# A nanobody against archaeal SRP19

The starting design was a nanobody modelled against the archaeal signal recognition particle 19 kDa protein (SRP19).

Target sequence: MPDKSKIVIWPIYFDAARSRDEGRMVSREYAINEPNLDMIITASIKSGLKPEIEREKKHPKTWHKPEAAGRILVAKKGSKSATLKKIAGSLKMKYKKQATGKRG

Starting nanobody: DVQLQESGGGLVQAGGSLRLSCAASGSLSDIISVGWWRQAPGKEREFVARILGGELPELADSVKGRFTISIDSAENTLALQMNRLKPEDTAVYYCFARDFGEYWGQGTQVTVSS

Predicted starting complex, target first:
């Protein structure tokens, strides 16, 4: 029911291991390995969005992957594609730091 | 890795309050989620509360309106304020942090007598 400005975002949208036919919605340059809902929530907050969390929702193509369960709703920042890129940028910034070792 | 140390547990009568604290060795605002889980004897560990992205609290339905979760940035501690405690809140409470690894504290006992 997002009236005109909210979009549904699933973790699979950012999954580097999936093709676009399999649900990825950002280029592999912007994708990460094994995205989960908490990562997406955190990235949306860091991007200045206010996510509405729906942990119980299951995507038909990923119901068997617990790390891909749940979704969020956010207001668009421009187009859907622009909104996804903003979230993906925050994901890569945090993911790159964690992947290279110690925080700080 | 993140080291977590709980404190503040104890014995309290039903209707009372306790405040749990969790000291962390790393910045809590940089962690994907930090929170509290609890385990009563003979039961599986269950979710109590978490903060996502250093900002967004989520609480289990059973504790909404009674418990509040927060981060004290100055002390780099995670707090759980527990009000209107009930005997069914009796459990070992564990501090939990998730980043690309999962980190658990050792637990602190909360006992609520009737």
């Amino acid at each position: 029911m997002p009236d005109k400005s909210k979009i549904v975002i699933w973790p699979i949208y950012f999954d580097a291991a999936r093709s676009r036919d399999e649900g990825r919605m950002v280029s592999r340059e912007y994708a990460i390995n094994e995205p989960n809902l908490d990562m997406i929530i955190t990235a949306s907050i860091k991007s200045g969005l206010k996510p509405e969390i729906e942990r119980e929702k299951k995507h038909p193509k990923t119901w068997h992957k617990p790390e891909a369960a749940g979704r969020i709703l956010v207001a668009k920042k421009g187009s859907k594609s622009a909104t996804l890129k903003k979230i993906a940028g925050s994901l890569k910034m945090k993911y790159k730091k964690q992947a290279t070792g110690k925080r700080g | 890795d993140v080291q977590l140390q709980e404190s503040g547990g104890g014995l309290v009568q039903a209707g009372g309050s306790l405040r749990l604290s969790c000291a962390a060795s790393g910045s809590l605002s940089d962690i994907i989620s930090v929170g509290w889980w609890r385990q009563a004897p003979g039961k599986e560990r269950e979710f109590v509360a978490r903060i996502l992205g250093g900002e967004l609290p989520e609480l289990a339905d059973s504790v909404k309106g009674r418990f509040t979760i927060s981060i004290d940035s100055a002390e780099n501690t995670l707090a759980l304020q527990m009000n209107r405690l009930k005997p069914e809140d009796t459990a070992v409470y564990y501090c939990f942090a998730r980043d690309f690894g999962e980190y658990w504290g050792q637990g602190t006992q909360v006992t609520v007598s009737s």

Numbering runs sequentially along each chain, not by an antibody scheme, and residues are the nanobody's unless labelled as the target's. All structures were computed, and every effect on binding was a call made from the modelled interface, not a measurement.

CDR1 and CDR2 lay along one target helix. I32 touched target D38 and M39, L52 touched target D38 and I41, and E55 and L56 met target I45. The backbones of I32 and G53 hydrogen-bonded to target T42. Salt bridges joined E58 to target R55 and D99 to target K94, while F100 in CDR3 rested against target Y95 and Q98.

## CDR1 and its neighbors around target D38

The first mutant, I32A, shortened the side chain lying against target D38 and M39. It was predicted to strengthen binding greatly and became the best design so far. A32 kept the contact with target D38 and the backbone bond to target T42, and neighboring S33 gained a hydrogen bond to target D38. Some contacts went, including S29 with target K46, but the smaller residue probably let the loop settle closer to the helix.

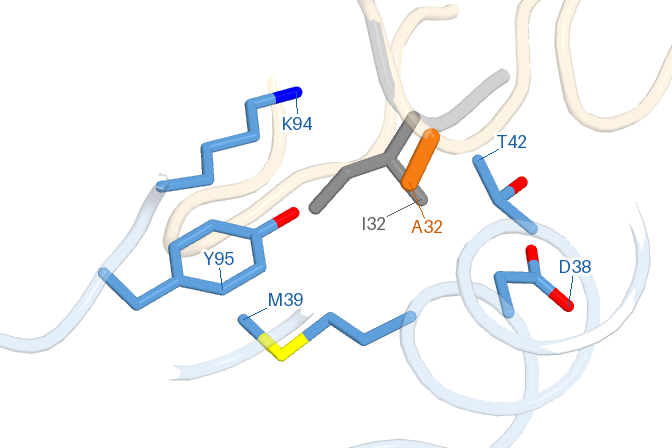
I32A beside target D38, M39 and T42, with the old side chain gray, the new one orange and target residues blue. Each close-up shows one of several predicted models, with close polar atoms joined by dashes; the text goes by what most predictions agree on, which may be fewer bonds.

R50I/E55K changed an arginine that lay against target R55, despite their like charges, and a glutamate that grazed target I45. Predicted binding weakened sharply, and the nanobody could not be placed reliably. Either the loss of the arginine or the charge reversal could have been responsible.

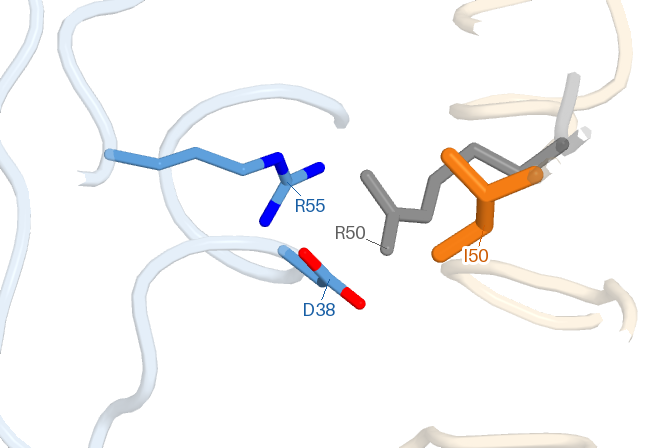
R50I with target D38 and R55.

S33V replaced the serine hydrogen-bonded to target D38. This substitution alone was predicted to weaken binding greatly. Valine still touched the aspartate but had no hydroxyl to offer it, and A32 lost contact with the same residue. A carboxylate covered by a nonpolar group is usually costly, which probably explained the result.

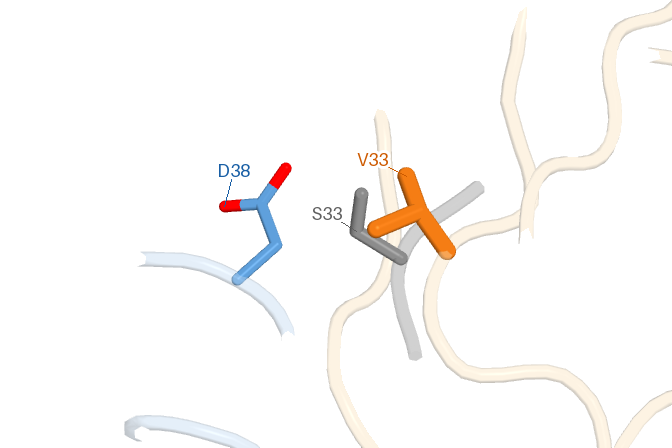
S33V with target D38.

R50S/R98Q removed the arginine beside target R55 and a CDR3 arginine that touched target N36 and formed a salt bridge with target D38. The prediction was for much weaker binding, with no dependable placement. Losing both positive charges near the aspartate may have hurt, though their effects could not be separated.

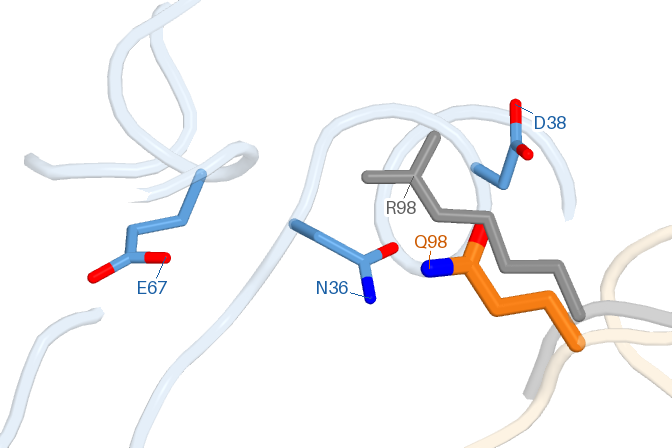
R98Q with target N36, D38 and E67.

## CDR2 and the flanking loops along the helix

In L52R/F100L, the original leucine had touched target D38 and I41, and the phenylalanine had by now shifted to target N33 and M39. Binding was predicted to weaken severely, and the model settled on no clear arrangement. A charge beside target I41 was a plausible cause, as was the smaller side chain in CDR3.

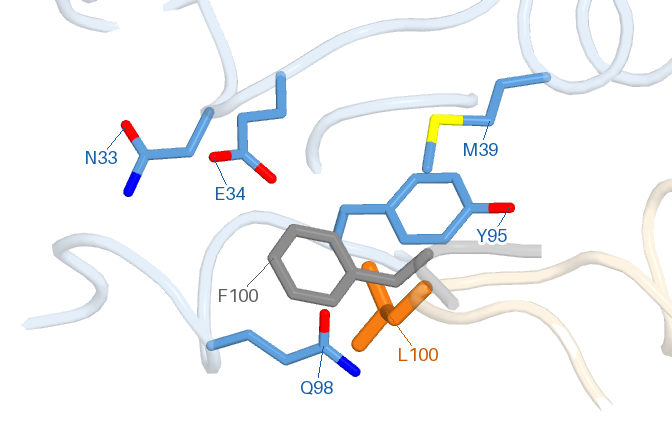
F100L, laid onto the earlier design's pose, with target N33, M39 and Y95.

R50D/G53E put acids in place of the arginine next to target R55 and a glycine whose backbone bonded to target T42 and K46. The pair was predicted to weaken binding greatly and left the complex poorly defined. Although acids might seem suited to target R55 and K46, D50 could have repelled target D38, and E53 may have crowded the helix.

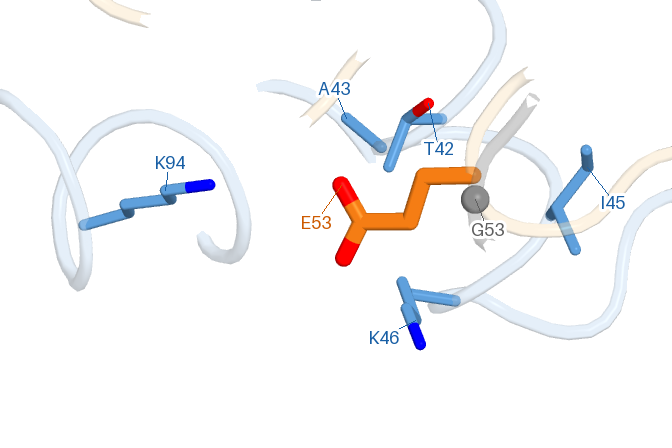
G53E, laid onto the earlier design's pose, with target T42, I45 and K46.

L52Y/E55I altered the leucine on target D38 and I41 and the glutamate at the edge of target I45. It was predicted to strengthen binding, and both substitutions were carried forward. Y52 kept the leucine's contacts, reached target I53 and hydrogen-bonded to target R55, while I55 settled against target I45. R98 lost its salt bridge to target D38. Better coverage of the target's isoleucines probably outweighed that loss, though neither substitution was tested alone.

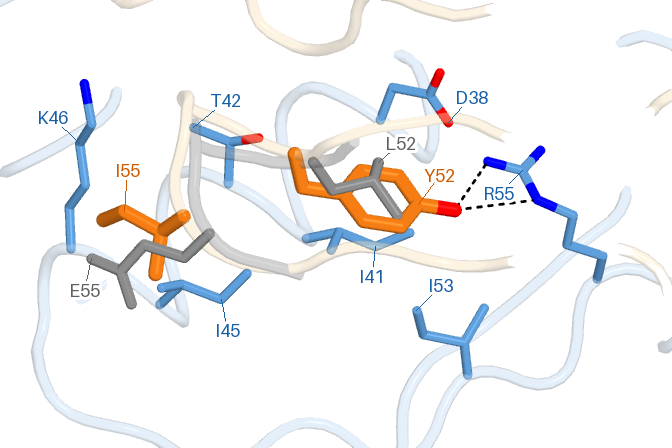
L52Y/E55I with target D38, I41, I45, I53 and R55.

I31N/I55P changed an isoleucine that only brushed target K94 and the new isoleucine on target I45. Much weaker binding was predicted, and no trustworthy binding mode emerged. Proline may have distorted CDR2, or asparagine may have removed nonpolar support from CDR1.

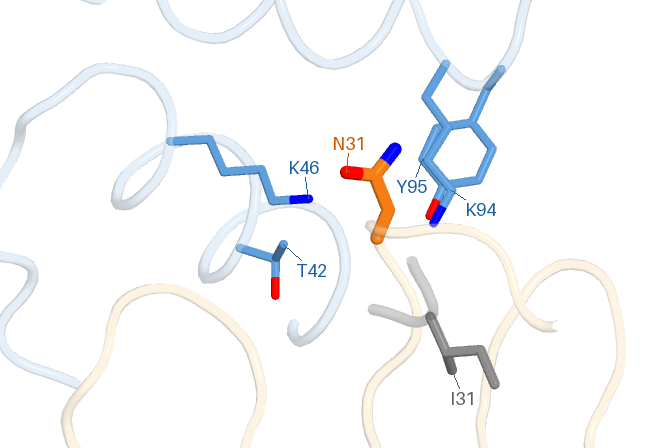
I31N, laid onto the earlier design's pose, with target T42, K94 and Y95.

Y52T/G53Y moved the tyrosine along by one position, replacing both the ring that spanned target D38, I41, I53 and R55 and the glycine bonded to target T42. This weakened predicted binding. T52 reached only target I41, and Y53 lay across target T42, I45 and K46 without the backbone bond. The new contacts, including a restored R98 salt bridge, apparently did not repay those losses.

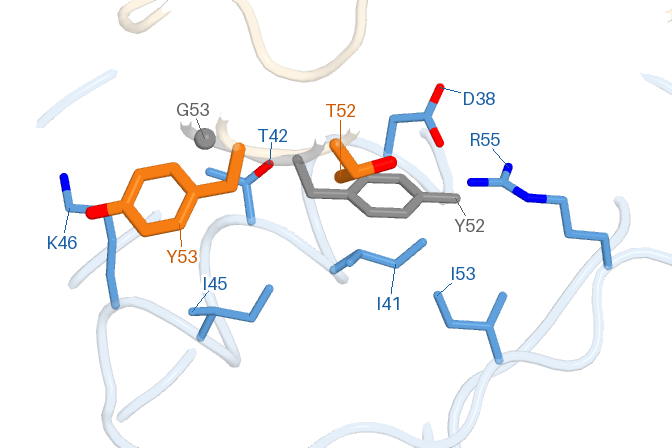
Y52T/G53Y with target I41, T42, I45, K46 and I53.

R50Y changed only the arginine, which in the best design so far lay against target R55 and formed a salt bridge with target D38. A large drop in binding was predicted. Tyrosine still touched target R55, but the salt bridge was gone and I55 came away from target I45. Keeping a positive charge near the aspartate seemed to matter more than relieving repulsion between the arginines.

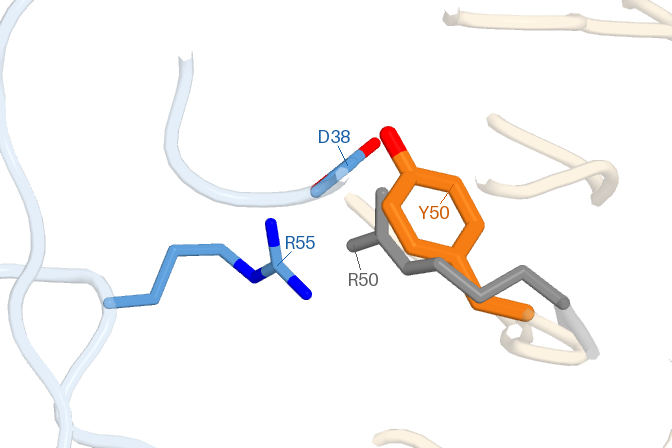
R50Y with target D38 and R55.

## CDR1 and CDR3 near target M39, K94 and Y95

I31L/F100M exchanged the isoleucine skimming target K94 and the phenylalanine resting on target M39. Binding was predicted to strengthen, making this mutant the best design so far. L31 remained marginal at the interface, whereas M100 touched target Y95 as well as M39. The flexible methionine may have fitted between them better than a rigid ring, although a contribution from L31 could not be excluded.

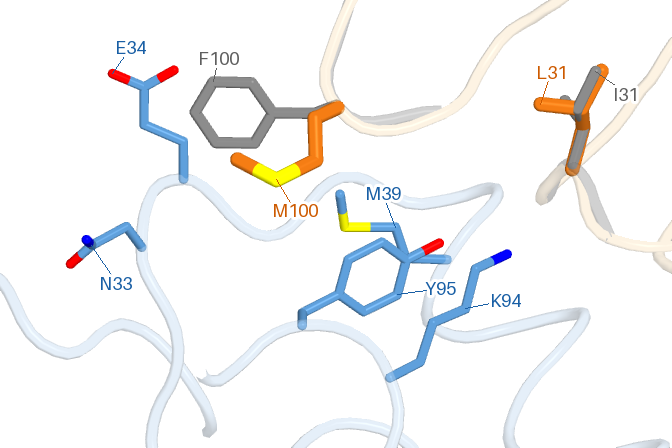
I31L/F100M with target M39, K94 and Y95.

A32Q/Y52N placed amides where alanine had touched target D38 and M39 and where tyrosine had spanned target D38, I41, I53 and R55. It was predicted to weaken binding greatly. Q32 hydrogen-bonded to target Y95 and N52 to target R55, but N52 fell short of target I53. The bonds from S33 to target D38 and G53 to target T42 also disappeared, suggesting that the longer residue at 32 pushed the loops out of place.

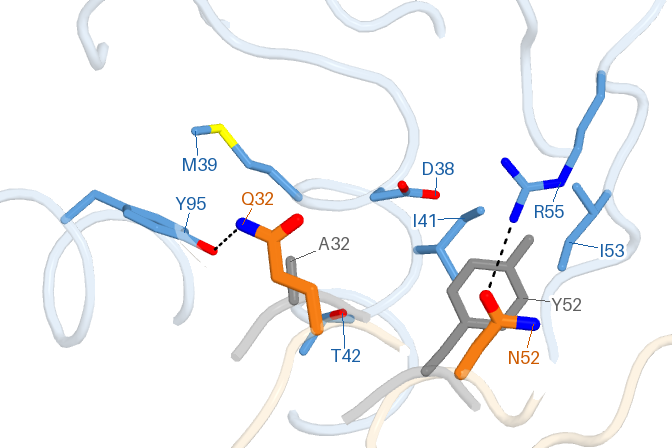
A32Q/Y52N with target D38, M39, I41, R55 and Y95.

A32R/L56M changed the same alanine and the leucine on target I45. Predicted binding fell steeply. Both new side chains reached further, R32 to target Y95 and M56 to target P51 and I53, yet S33 and G53 again lost their bonds to the helix. Together with the I32A result, this suggested that bulk at 32 kept S33 away from target D38.

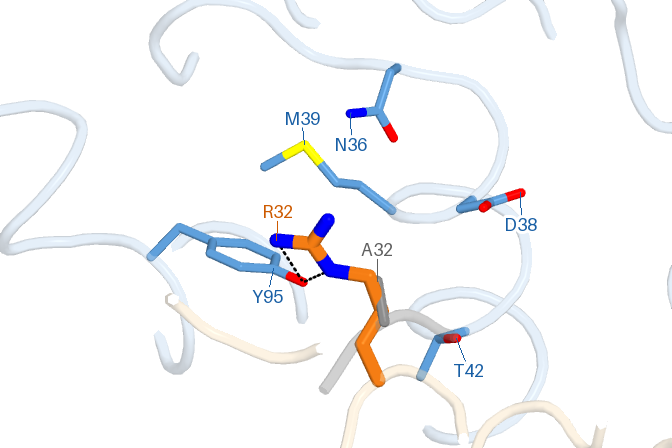
A32R with target D38, M39, T42 and Y95.

## Target D38, T42 and their surroundings

A32G/Y52F removed the methyl group touching target D38 and M39 and the hydroxyl bonded to target R55. The mutant was predicted to weaken binding. G32 retained only its backbone bond to target T42, and F52 kept the ring contacts without the hydrogen bond. D30 gained a salt bridge to target K46, but this apparently could not make up for the missing groups.

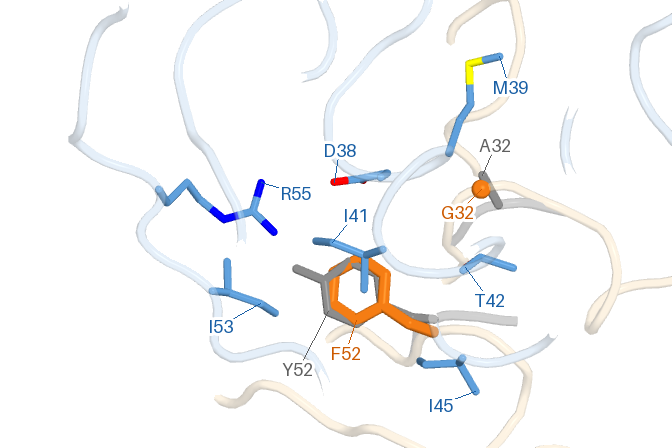
A32G/Y52F with target D38, M39, I41, I53 and R55.

G53T/D99K altered the glycine bonded to target T42 and an aspartate that formed a salt bridge with target K94 and hydrogen bonds with target N36 and Y95. Here the model predicted far weaker binding. T53 touched target K46 but lost the backbone bond, and K99 found no stable partner. D30 and M100 also let go of target K94 and Y95, respectively. Repulsion between the lysines probably loosened this side of the interface, with T53 possibly adding to the cost.

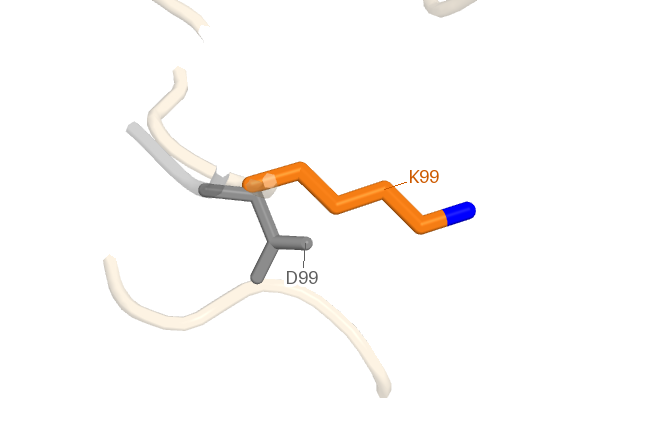
The D99K site, with the old binder laid onto the new pose.

A32W/R50D replaced the alanine against target D38 and M39 and the arginine against target R55. These changes were predicted to weaken binding severely, leaving the nanobody's position uncertain. Both had likely drawbacks: a large ring in a tight space, and an acid near target D38.

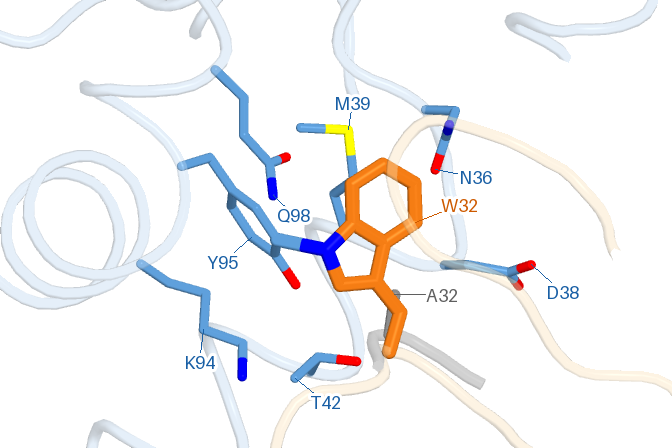
A32W with target D38, M39, T42 and Y95.

S33E/Y52K put charges in place of the serine bonded to target D38 and the tyrosine covering target I41 and I53. Binding was expected to be much weaker, and no convincing complex formed in the model. Glutamate would probably have faced the target's aspartate, while lysine would have approached target R55 without the ring's broad surface.

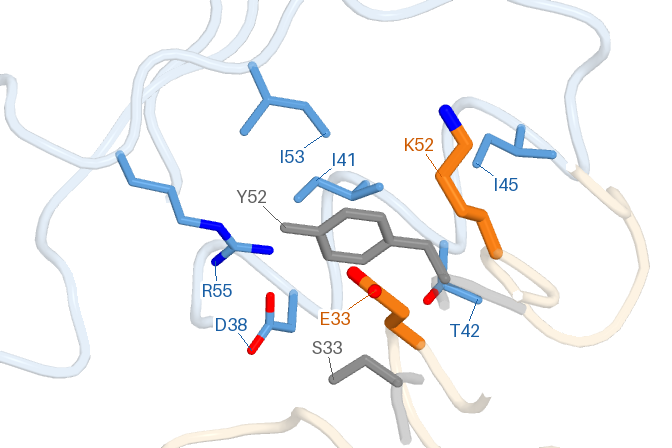
S33E/Y52K with target D38, I41, I53 and R55.

## The resulting design and the target's preferences

The best design overall carried I31L/I32A/L52Y/E55I/F100M. It was predicted to bind far more strongly than the starting nanobody, with a confidently modelled interface.

Final nanobody: DVQLQESGGGLVQAGGSLRLSCAASGSLSDLASVGWWRQAPGKEREFVARIYGGILPELADSVKGRFTISIDSAENTLALQMNRLKPEDTAVYYCFARDMGEYWGQGTQVTVSS

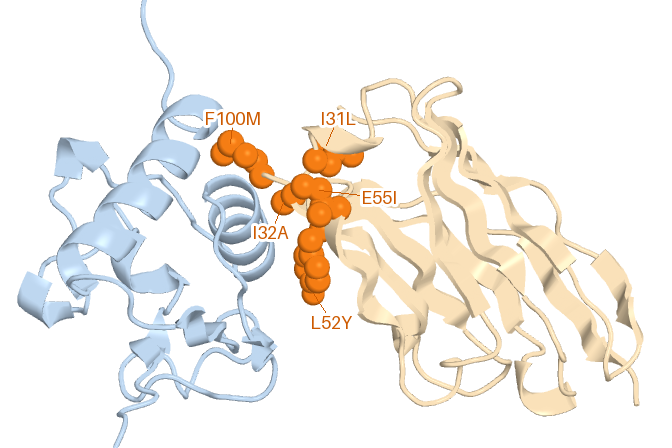
The final complex, with the target pale blue, the nanobody pale orange and side chains that differ from the start as orange spheres.

The predictions favored a close fit to the target helix from D38 to I45. That meant alanine at nanobody position 32, serine at 33 to hydrogen-bond with target D38, and glycine at 53 for the backbone bond to target T42. They also favored arginine at 50, even beside target R55 and although its salt bridge to target D38 appeared in only some models.

Around that center, the preferred side chains were tyrosine at 52, covering target I41 and I53 and bonding to target R55, and nonpolar residues at 55 and 56 against target I45. In CDR3 they were aspartate at 99 facing target K94 and methionine at 100 between target M39 and Y95. These preferences were less certain, because they came from paired substitutions.

The predictions argued against bulk at 32 or 53, a nonpolar or acidic residue at 33, replacing R50, a short or charged side chain at 52, and a positive charge at 99. Extra contacts did not improve predicted binding when the hydrogen bonds from S33 or G53 to the helix were lost.